# Designing a nanobody against the sulfur reduction protein DsrE

The target is the sulfur reduction protein DsrE from Acholeplasmataceae.

Target sequence: MKVLFHIDEISKWSLLSANIKNILKENPSLSVSVVANAEAVDLFATQISLEKNVTYFVCNNALTSRKIDKTKLVSNIEITPSGVYKILLLQEEGYKYIKP

Starting nanobody, numbered sequentially along the chain: QVQLQESGGGLVQAGGSLRLSCAASGSTDSINWMGWYRQAPGKEREFVAGIFSDGLIFYADSVKGRFTISRDNDTVYLQMNSLKPEDTAVYYCAAVAINSEDPDYSWKYWGQGTQVTVSS

The two are predicted to dock like this:
Amino acid sequence: MKVLFHIDEISKWSLLSANIKNILKENPSLSVSVVANAEAVDLFATQISLEKNVTYFVCNNALTSRKIDKTKLVSNIEITPSGVYKILLLQEEGYKYIKP
Amino acid sequence: QVQLQESGGGLVQAGGSLRLSCAASGSTDSINWMGWYRQAPGKEREFVAGIFSDGLIFYADSVKGRFTISRDNDTVYLQMNSLKPEDTAVYYCAAVAINSEDPDYSWKYWGQGTQVTVSS
């Protein structure tokens, strides 16, 4: 099973992290991806802790419009040209969509 | 159940400073995020600054270098320096609490707002 979490608000980071930990506790073999867009991309230019074995996609359009220096992004993320398009593609791959 | 009380708003000349305070009361142990948002007349409410319980701090680009957020226990402060007429707005405190009995669920709480007016 594959699950996709969508985050677009900074204030939801802790809820997102808790949701990921709990769903992996229920099923440790889940494929988990996160797509961040809008203001939430700011999170990834800080010292946040990423969950293990989770793929984080960060919207380039949002990074550019918010003038975020890509050299300051935390390691182990993937920059995607468009967050909403990545959400579409992941759902086409069979990911189930959850927005916390 | 969290209650938020803002204070420190007022009228100030451009270039001046104000310090906002937001005191949280009630079930505050579960608060993970406290932040400031603002709403100017005719505009949508926008993020200004916020702080996580672990000390991570975020600012809107428009206030970086001028505003400083800090937290002391259940009170968050916003020091606003070099104020501009564009900073005129109602400033709202917000808190996000994670439900300890169901950590997949959280509550967002808002204060009533405090007016900041920056005259030219």

All structures and binding outcomes here are computed predictions, not measurements.

## The CDR2 side of the interface

Trial 1 makes the substitution F58E in the binder's CDR2, and the variant is a far poorer predicted binder than the starting design. F58 rests against the target's I10, D42, L43 and T46, whereas the glutamate variant has no reliable pose. A likely reason is that glutamate brings a negative charge to a largely nonpolar patch, right beside the acidic D42.

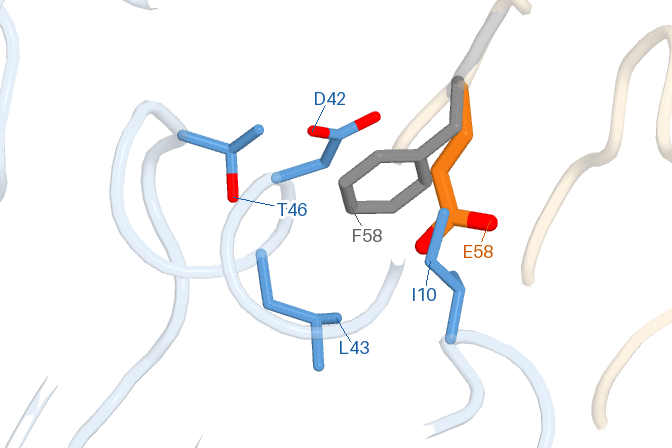
F58E laid onto the earlier pose near target I10, D42, L43 and T46, with the old side chain gray, the new one orange and target residues blue. Throughout, dashed lines are the polar contacts of just the one model drawn; the text goes by what most predictions agree on, which may be fewer bonds.

Trial 2 tries F58W, which is also a much poorer predicted binder. Tryptophan keeps the aromatic character of phenylalanine, yet the complex is no longer modelled with confidence. The space between the target's I10 and the helix carrying D42 and L43 may be too tight for the larger ring system.

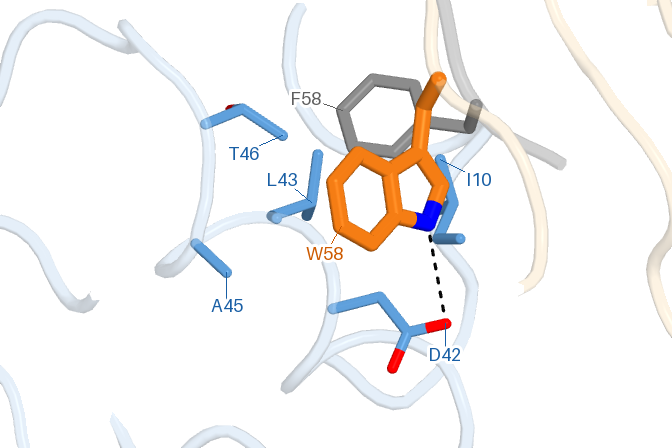
F58W with target I10, D42, L43, A45 and T46.

Trial 3 moves one residue back in CDR2 with I57T, giving an equally good predicted binder. Neither isoleucine nor threonine makes a lasting contact with the target, which probably explains the tolerance. The starting design remains the current lead.

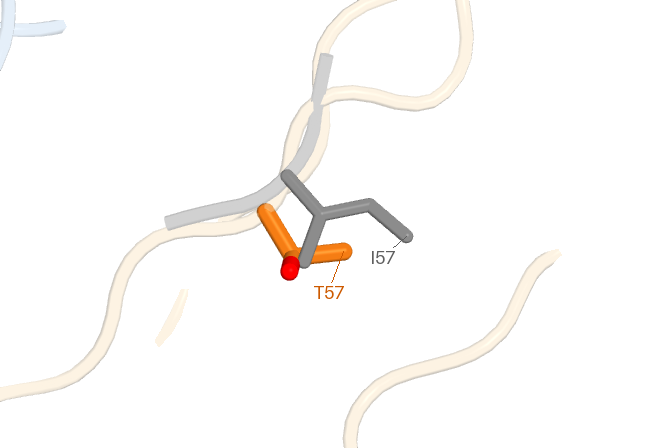
I57T, with no target residue close enough to draw.

## Contacts along CDR3 and CDR2

Trial 4 places K108L in CDR3, and the result is a far poorer predicted binder. The binder's K108 forms a salt bridge with E9 in a target loop. Leucine cannot pair with a charge, and the variant finds no dependable pose, suggesting that this polar site suits a charged side chain.

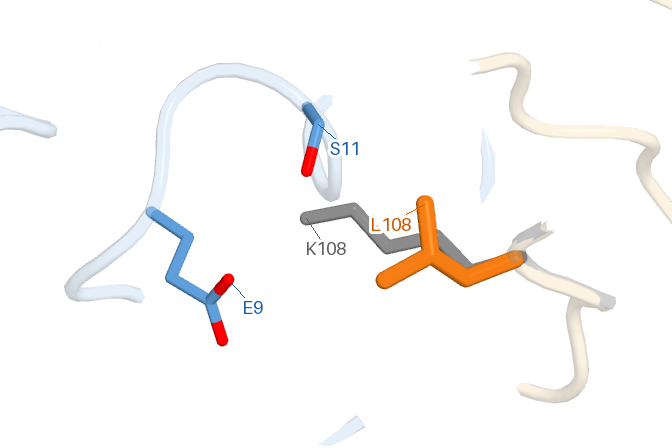
K108L laid onto the earlier pose, with target E9 and S11.

In trial 5, D104H in CDR3 yields a much poorer predicted binder. D104 lies against N19 and N22 on a target helix and hydrogen bonds to N22. With histidine the pose becomes uncertain, perhaps because its ring is too bulky to sit so close to the helix.

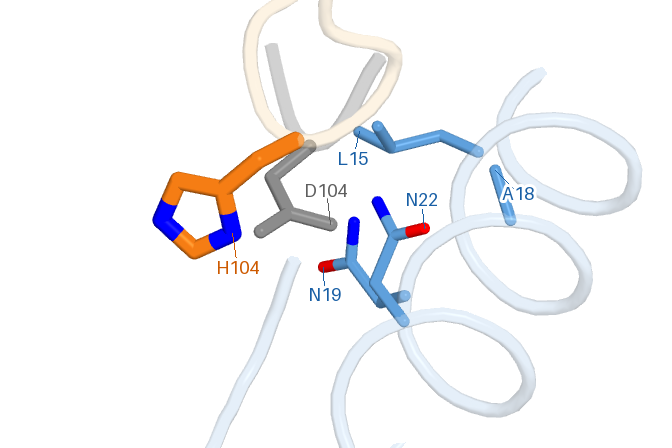
D104H with target L15, A18, N19 and N22.

Trial 6 returns to CDR2 with L56T, a far poorer predicted binder. L56 only grazes the target's T46 and I48, yet the threonine variant cannot be placed with confidence. Such light contacts do not explain so large a loss.

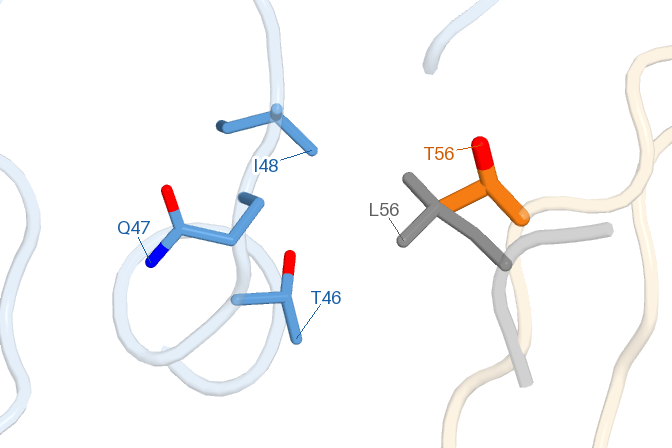
L56T with target T46, Q47 and I48.

Trial 7, Y59F in CDR2, is neither a better nor a poorer predicted binder. Both rings just brush the target's D42, so the tyrosine hydroxyl appears to add little. The substitution is not kept.

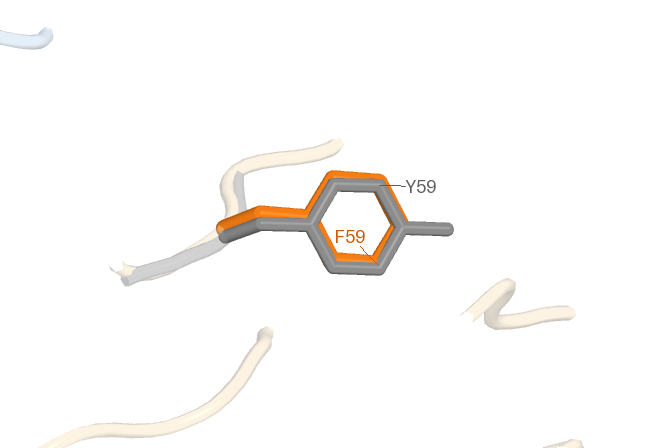
Y59F, with no target residue near enough to be shown.

With S106L in CDR3, trial 8 produces a poorer predicted binder. The small serine sits against the target's L15. Leucine might seem a natural partner for another leucine, but the variant has no trustworthy pose. The larger side chain may be hard to accommodate in CDR3 as it is arranged in this design.

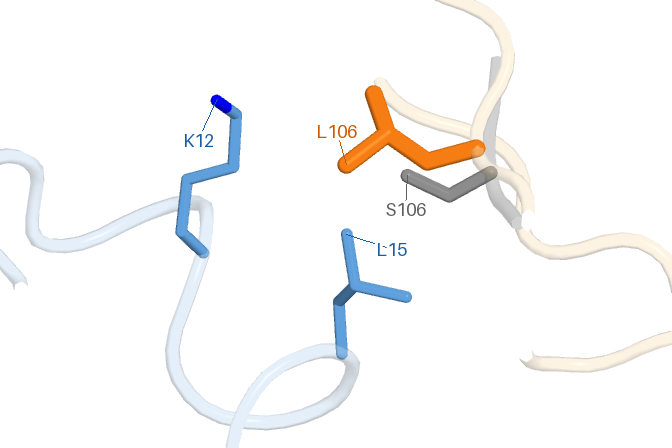
S106L with target K12 and L15.

Trial 9 combines D104P and K108D in CDR3, and the pair is a better predicted binder. Proline gives up the hydrogen bond to the target's N22 but lies against A18 as well as N19 and N22. Its compact ring may fit the helix surface while stiffening the binder's loop. At position 108, the reversed charge trades a salt bridge with the target's E9 for one with its K12. The binder's D102 also comes near the target's E26, a pairing of like charges. Neither substitution is tested alone, so the credit is shared, and both enter the current lead.

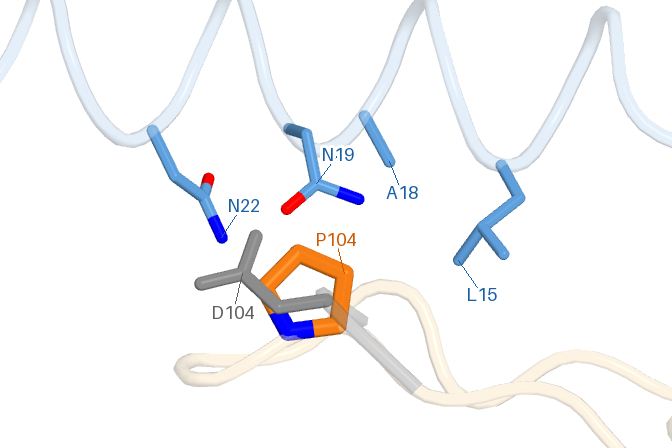
D104P with target L15, A18, N19 and N22.

## CDR1, CDR3 and the target segment from I10 to E26

Trial 10 introduces W33Y in CDR1 and is a poorer predicted binder than the current lead. W33 covers the target's I10 and S11, while tyrosine reaches only S11. Elsewhere, the binder's F52 gains target S14, its F58 gains I48 and its D102 hydrogen bonds to N22, but its P104 leaves A18. The smaller ring seems to fill this site less well, and the new contacts do not compensate.

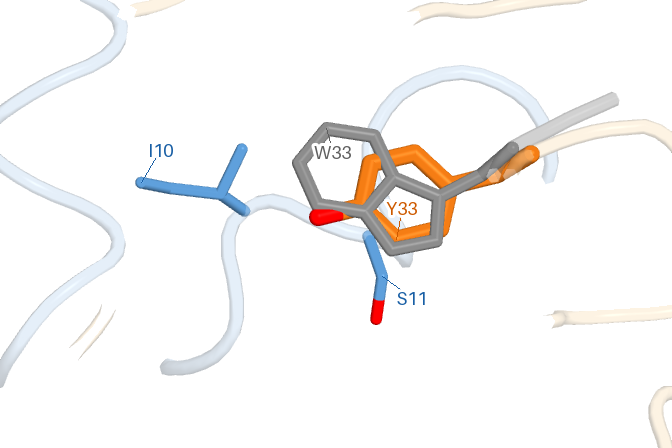
W33Y with target I10 and S11.

Trial 11 pairs D102F with D108Y in CDR3, making a poorer predicted binder. F102 lies against the target's N22 and E26 and removes the like-charge pairing. Y108 hydrogen bonds to the target's S11 and leans on K12, and the binder's S100 gains a backbone hydrogen bond to N22. However, the salt bridge to K12 is gone. That loss could outweigh the added contacts, although the two substitutions cannot be judged separately.

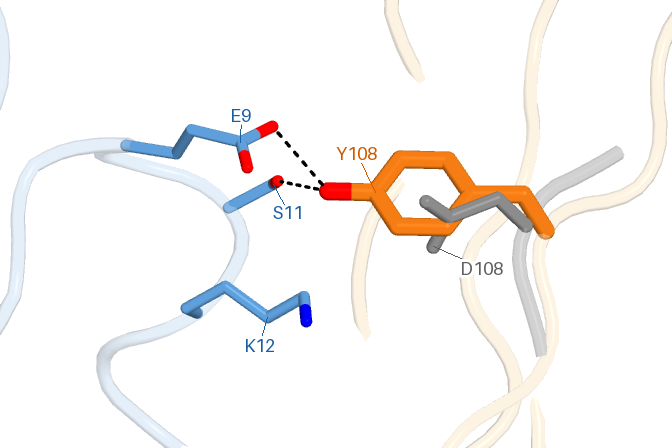
D108Y with target E9, S11 and K12.

In trial 12, N32D in CDR1 gives a better predicted binder and is carried forward. Asparagine and aspartate both hydrogen bond to the target's S14, and the binder's D102 now also rests against N22. A carboxylate can be a stronger hydrogen bond acceptor than an amide, so the gain may come from a firmer version of the same bond.

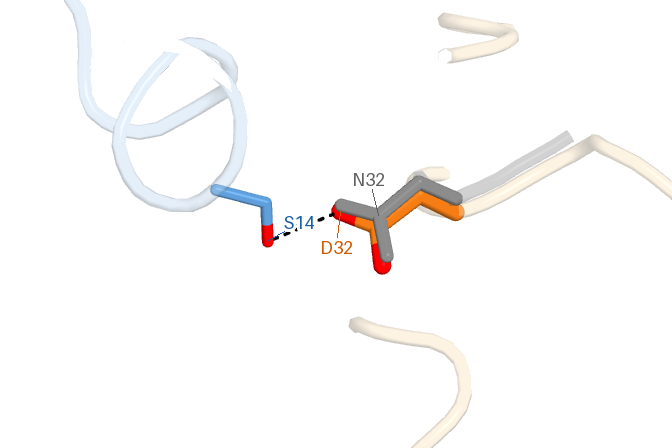
N32D with target S14.

## The CDR2 patch and neighboring loops

Trial 13 tests F58V in CDR2, and this variant is a better predicted binder. Valine keeps the contacts with the target's I10, D42 and T46 but no longer reaches L43. The binder's F52 now meets target W13 and leaves S11, its L56 settles against Q47 and I48, and its E101 loses a backbone hydrogen bond to N22. A smaller nonpolar residue may let CDR2 seat more closely, which would also fit the result with tryptophan. V58 joins the current lead.

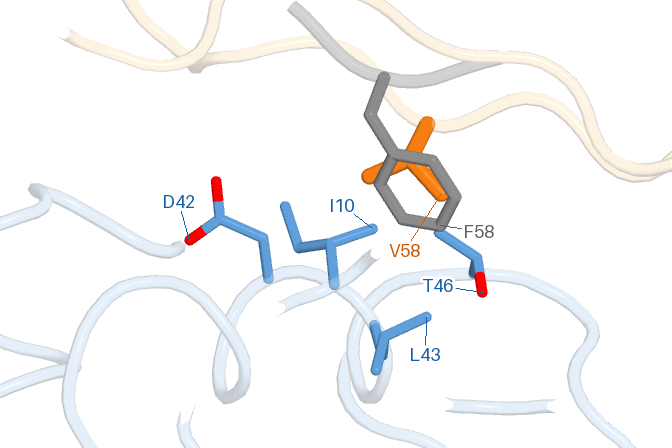
F58V with target I10, D42, L43 and T46.

Trial 14 makes W33M in CDR1 together with D102E in CDR3, and the outcome is a poorer predicted binder. Methionine, like tyrosine before it, touches the target's S11 but misses I10. D102 had been packing against and hydrogen bonding to the target's N22, near E26, whereas the longer glutamate holds no stable contact. The binder's F52, V96 and I98 also lose target L43, K12 and S14, respectively. Either substitution, or both, could cause this loosening.

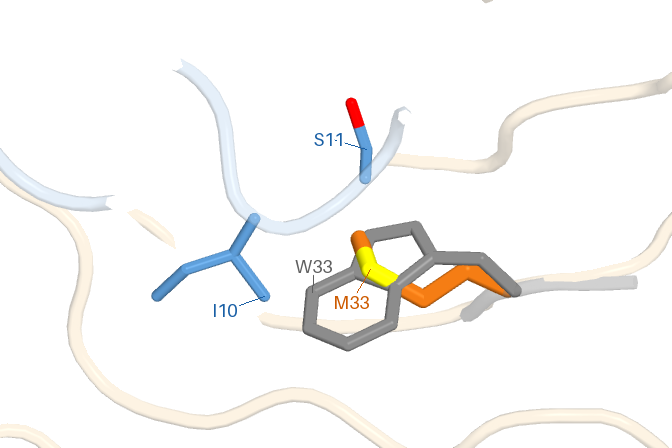
W33M with target I10 and S11.

Trial 15 repeats S106L on the current lead, and this time it is a comparable predicted binder. Serine here only skims the target's K12 and L15, while leucine presses against both. In exchange, the binder's V96 loses K12, and its D108 moves away from both the salt bridge with K12 and the like charge of E9. Gains and losses seem to cancel, so serine stays. The contrast with trial 8 shows that a substitution's effect can depend on the surrounding design.

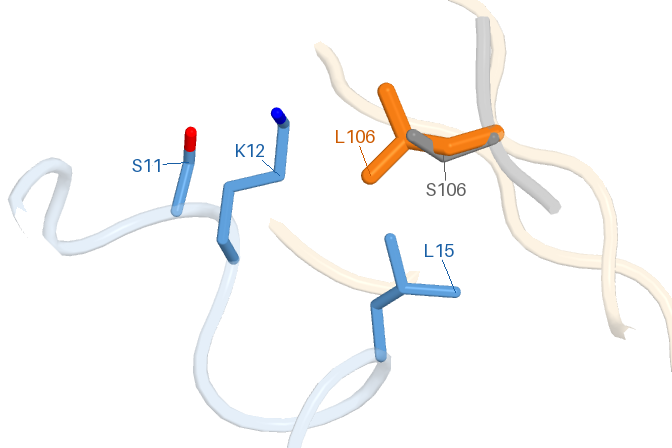
S106L with target S11, K12 and L15.

Trial 16 turns to F52T in CDR2, a much poorer predicted binder. F52 fits against a hydrophobic cluster formed by the target's I10, W13 and L43, whereas threonine makes only a glancing contact with S14. The binder's L56 also loses target Q47, its P104 loses L15, and its D102 loses the hydrogen bond to N22. With losses spreading into CDR3, the phenyl ring appears to anchor the whole pose.

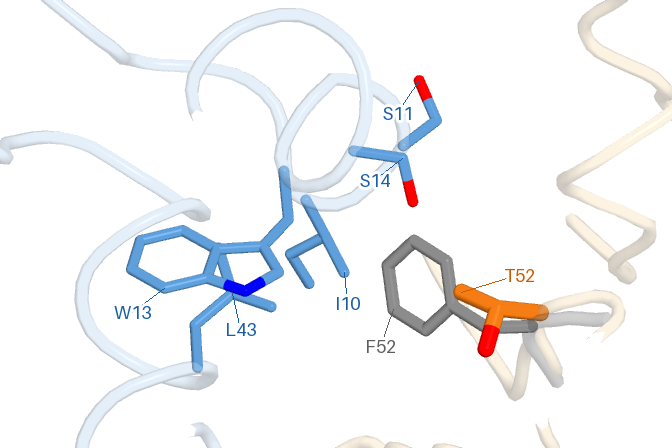
F52T with target I10, S11, W13, S14 and L43.

## The edge and center of the interface

Trial 17 makes Y105E in CDR3, which is a better predicted binder and becomes the current lead. Both residues lie at the margin, scarcely reaching the target's L15, so their own contacts do not explain the gain. The binder's framework residue Y37 now packs against and hydrogen bonds to target E39, and its V96 gains S11. Meanwhile, its W33 loses target I10 and its L56 loses I48. The benefit may be indirect, through a small shift in how the nanobody sits.

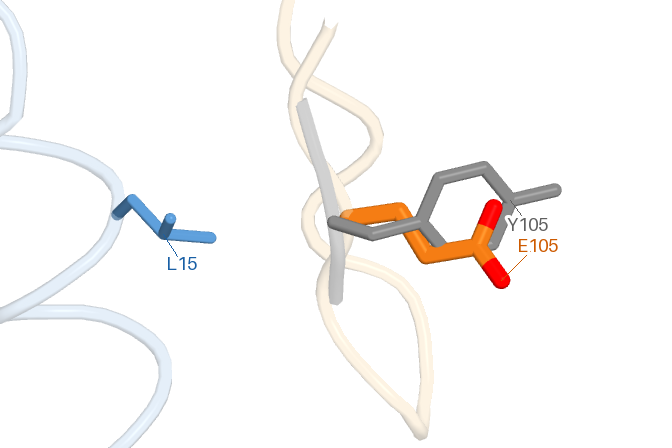
Y105E with target L15.

In trial 18, V58N in CDR2 is a far poorer predicted binder. Valine touches the target's I10, D42 and T46, but asparagine retains only I10. Since the two are similar in size, being small is apparently not enough, and this position probably needs to be nonpolar too.

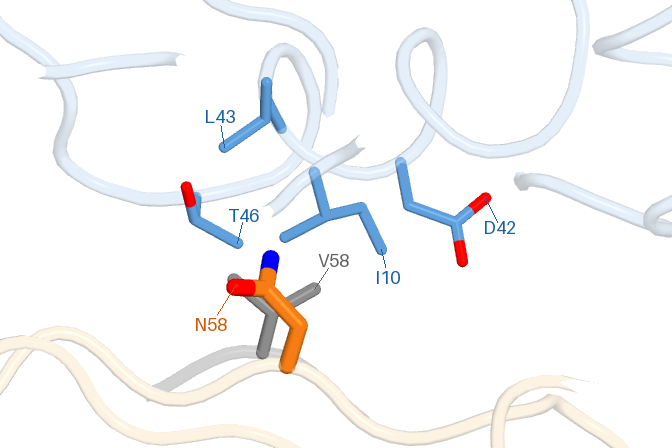
V58N with target I10, D42, L43 and T46.

Trial 19 removes a CDR3 side chain with D108G, giving a much poorer predicted binder. D108 forms a salt bridge with the target's K12 despite the nearby E9, while glycine has no persistent contact. The binder's V96 loses target K12 and its I98 loses L15, although its W107 gains L15 and its D102 moves away from E26. Losing the charge while adding backbone flexibility may unsettle CDR3.

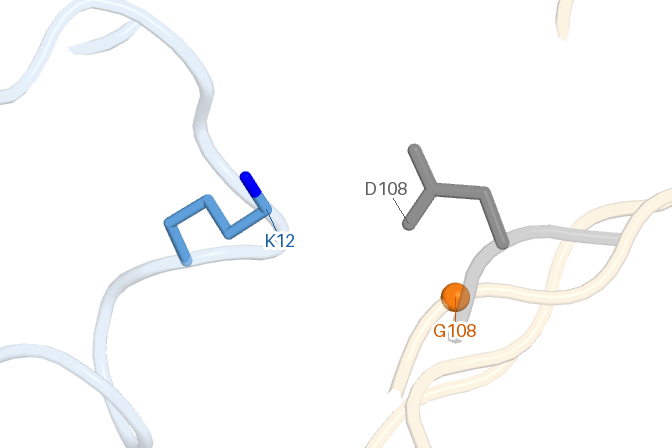
D108G with target K12.

## What the target wants from a binder

The best design overall is the one from trial 17, carrying N32D, F58V, D104P, Y105E and K108D. It is a far better predicted binder than the starting nanobody, and its interface is modelled with confidence.

Final sequence: QVQLQESGGGLVQAGGSLRLSCAASGSTDSIDWMGWYRQAPGKEREFVAGIFSDGLIVYADSVKGRFTISRDNDTVYLQMNSLKPEDTAVYYCAAVAINSEDPPESWDYWGQGTQVTVSS

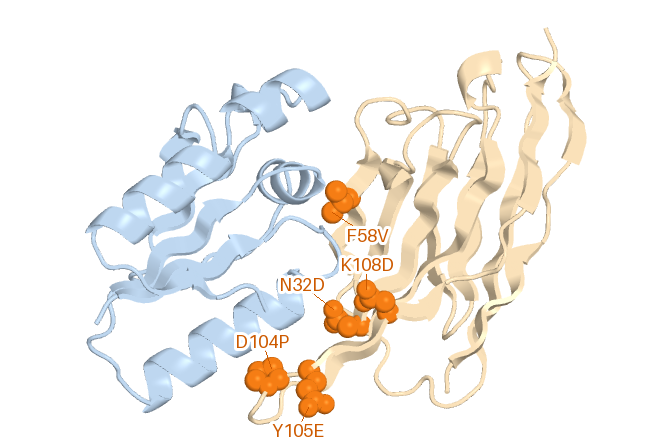
The final complex, with the target pale blue, the binder pale orange and side chains that differ from the start as orange spheres.

The predictions favor a nonpolar center around the target's I10. In the binder, this means phenylalanine at 52 against target I10, W13 and L43, and a compact hydrophobic residue at 58, with valine the best of those tried. The framework's F47 also rests on I10. Tryptophan at 33 and leucine at 56 are worth keeping, although their contacts only partly explain their value.

Around that center, the predictions favor aspartate at binder position 32 for the hydrogen bond to target S14, and a charged residue at 108 facing the target loop that holds E9 and K12. Aspartate at 108 is favored in combination with proline at 104, which lies along the target's helix at L15, A18 and N19. Glutamate is preferred to tyrosine at 105, while binder positions 57 and 59 tolerate the substitutions tried.

The predictions argue against polar, charged or oversized residues at binder position 58, against giving up the ring at 52, against histidine at 104, and against uncharged residues at 108. Enlarging position 106 brings no predicted gain, and neither variant that replaces the binder's D102 is favored, even though that aspartate sits near the target's E26.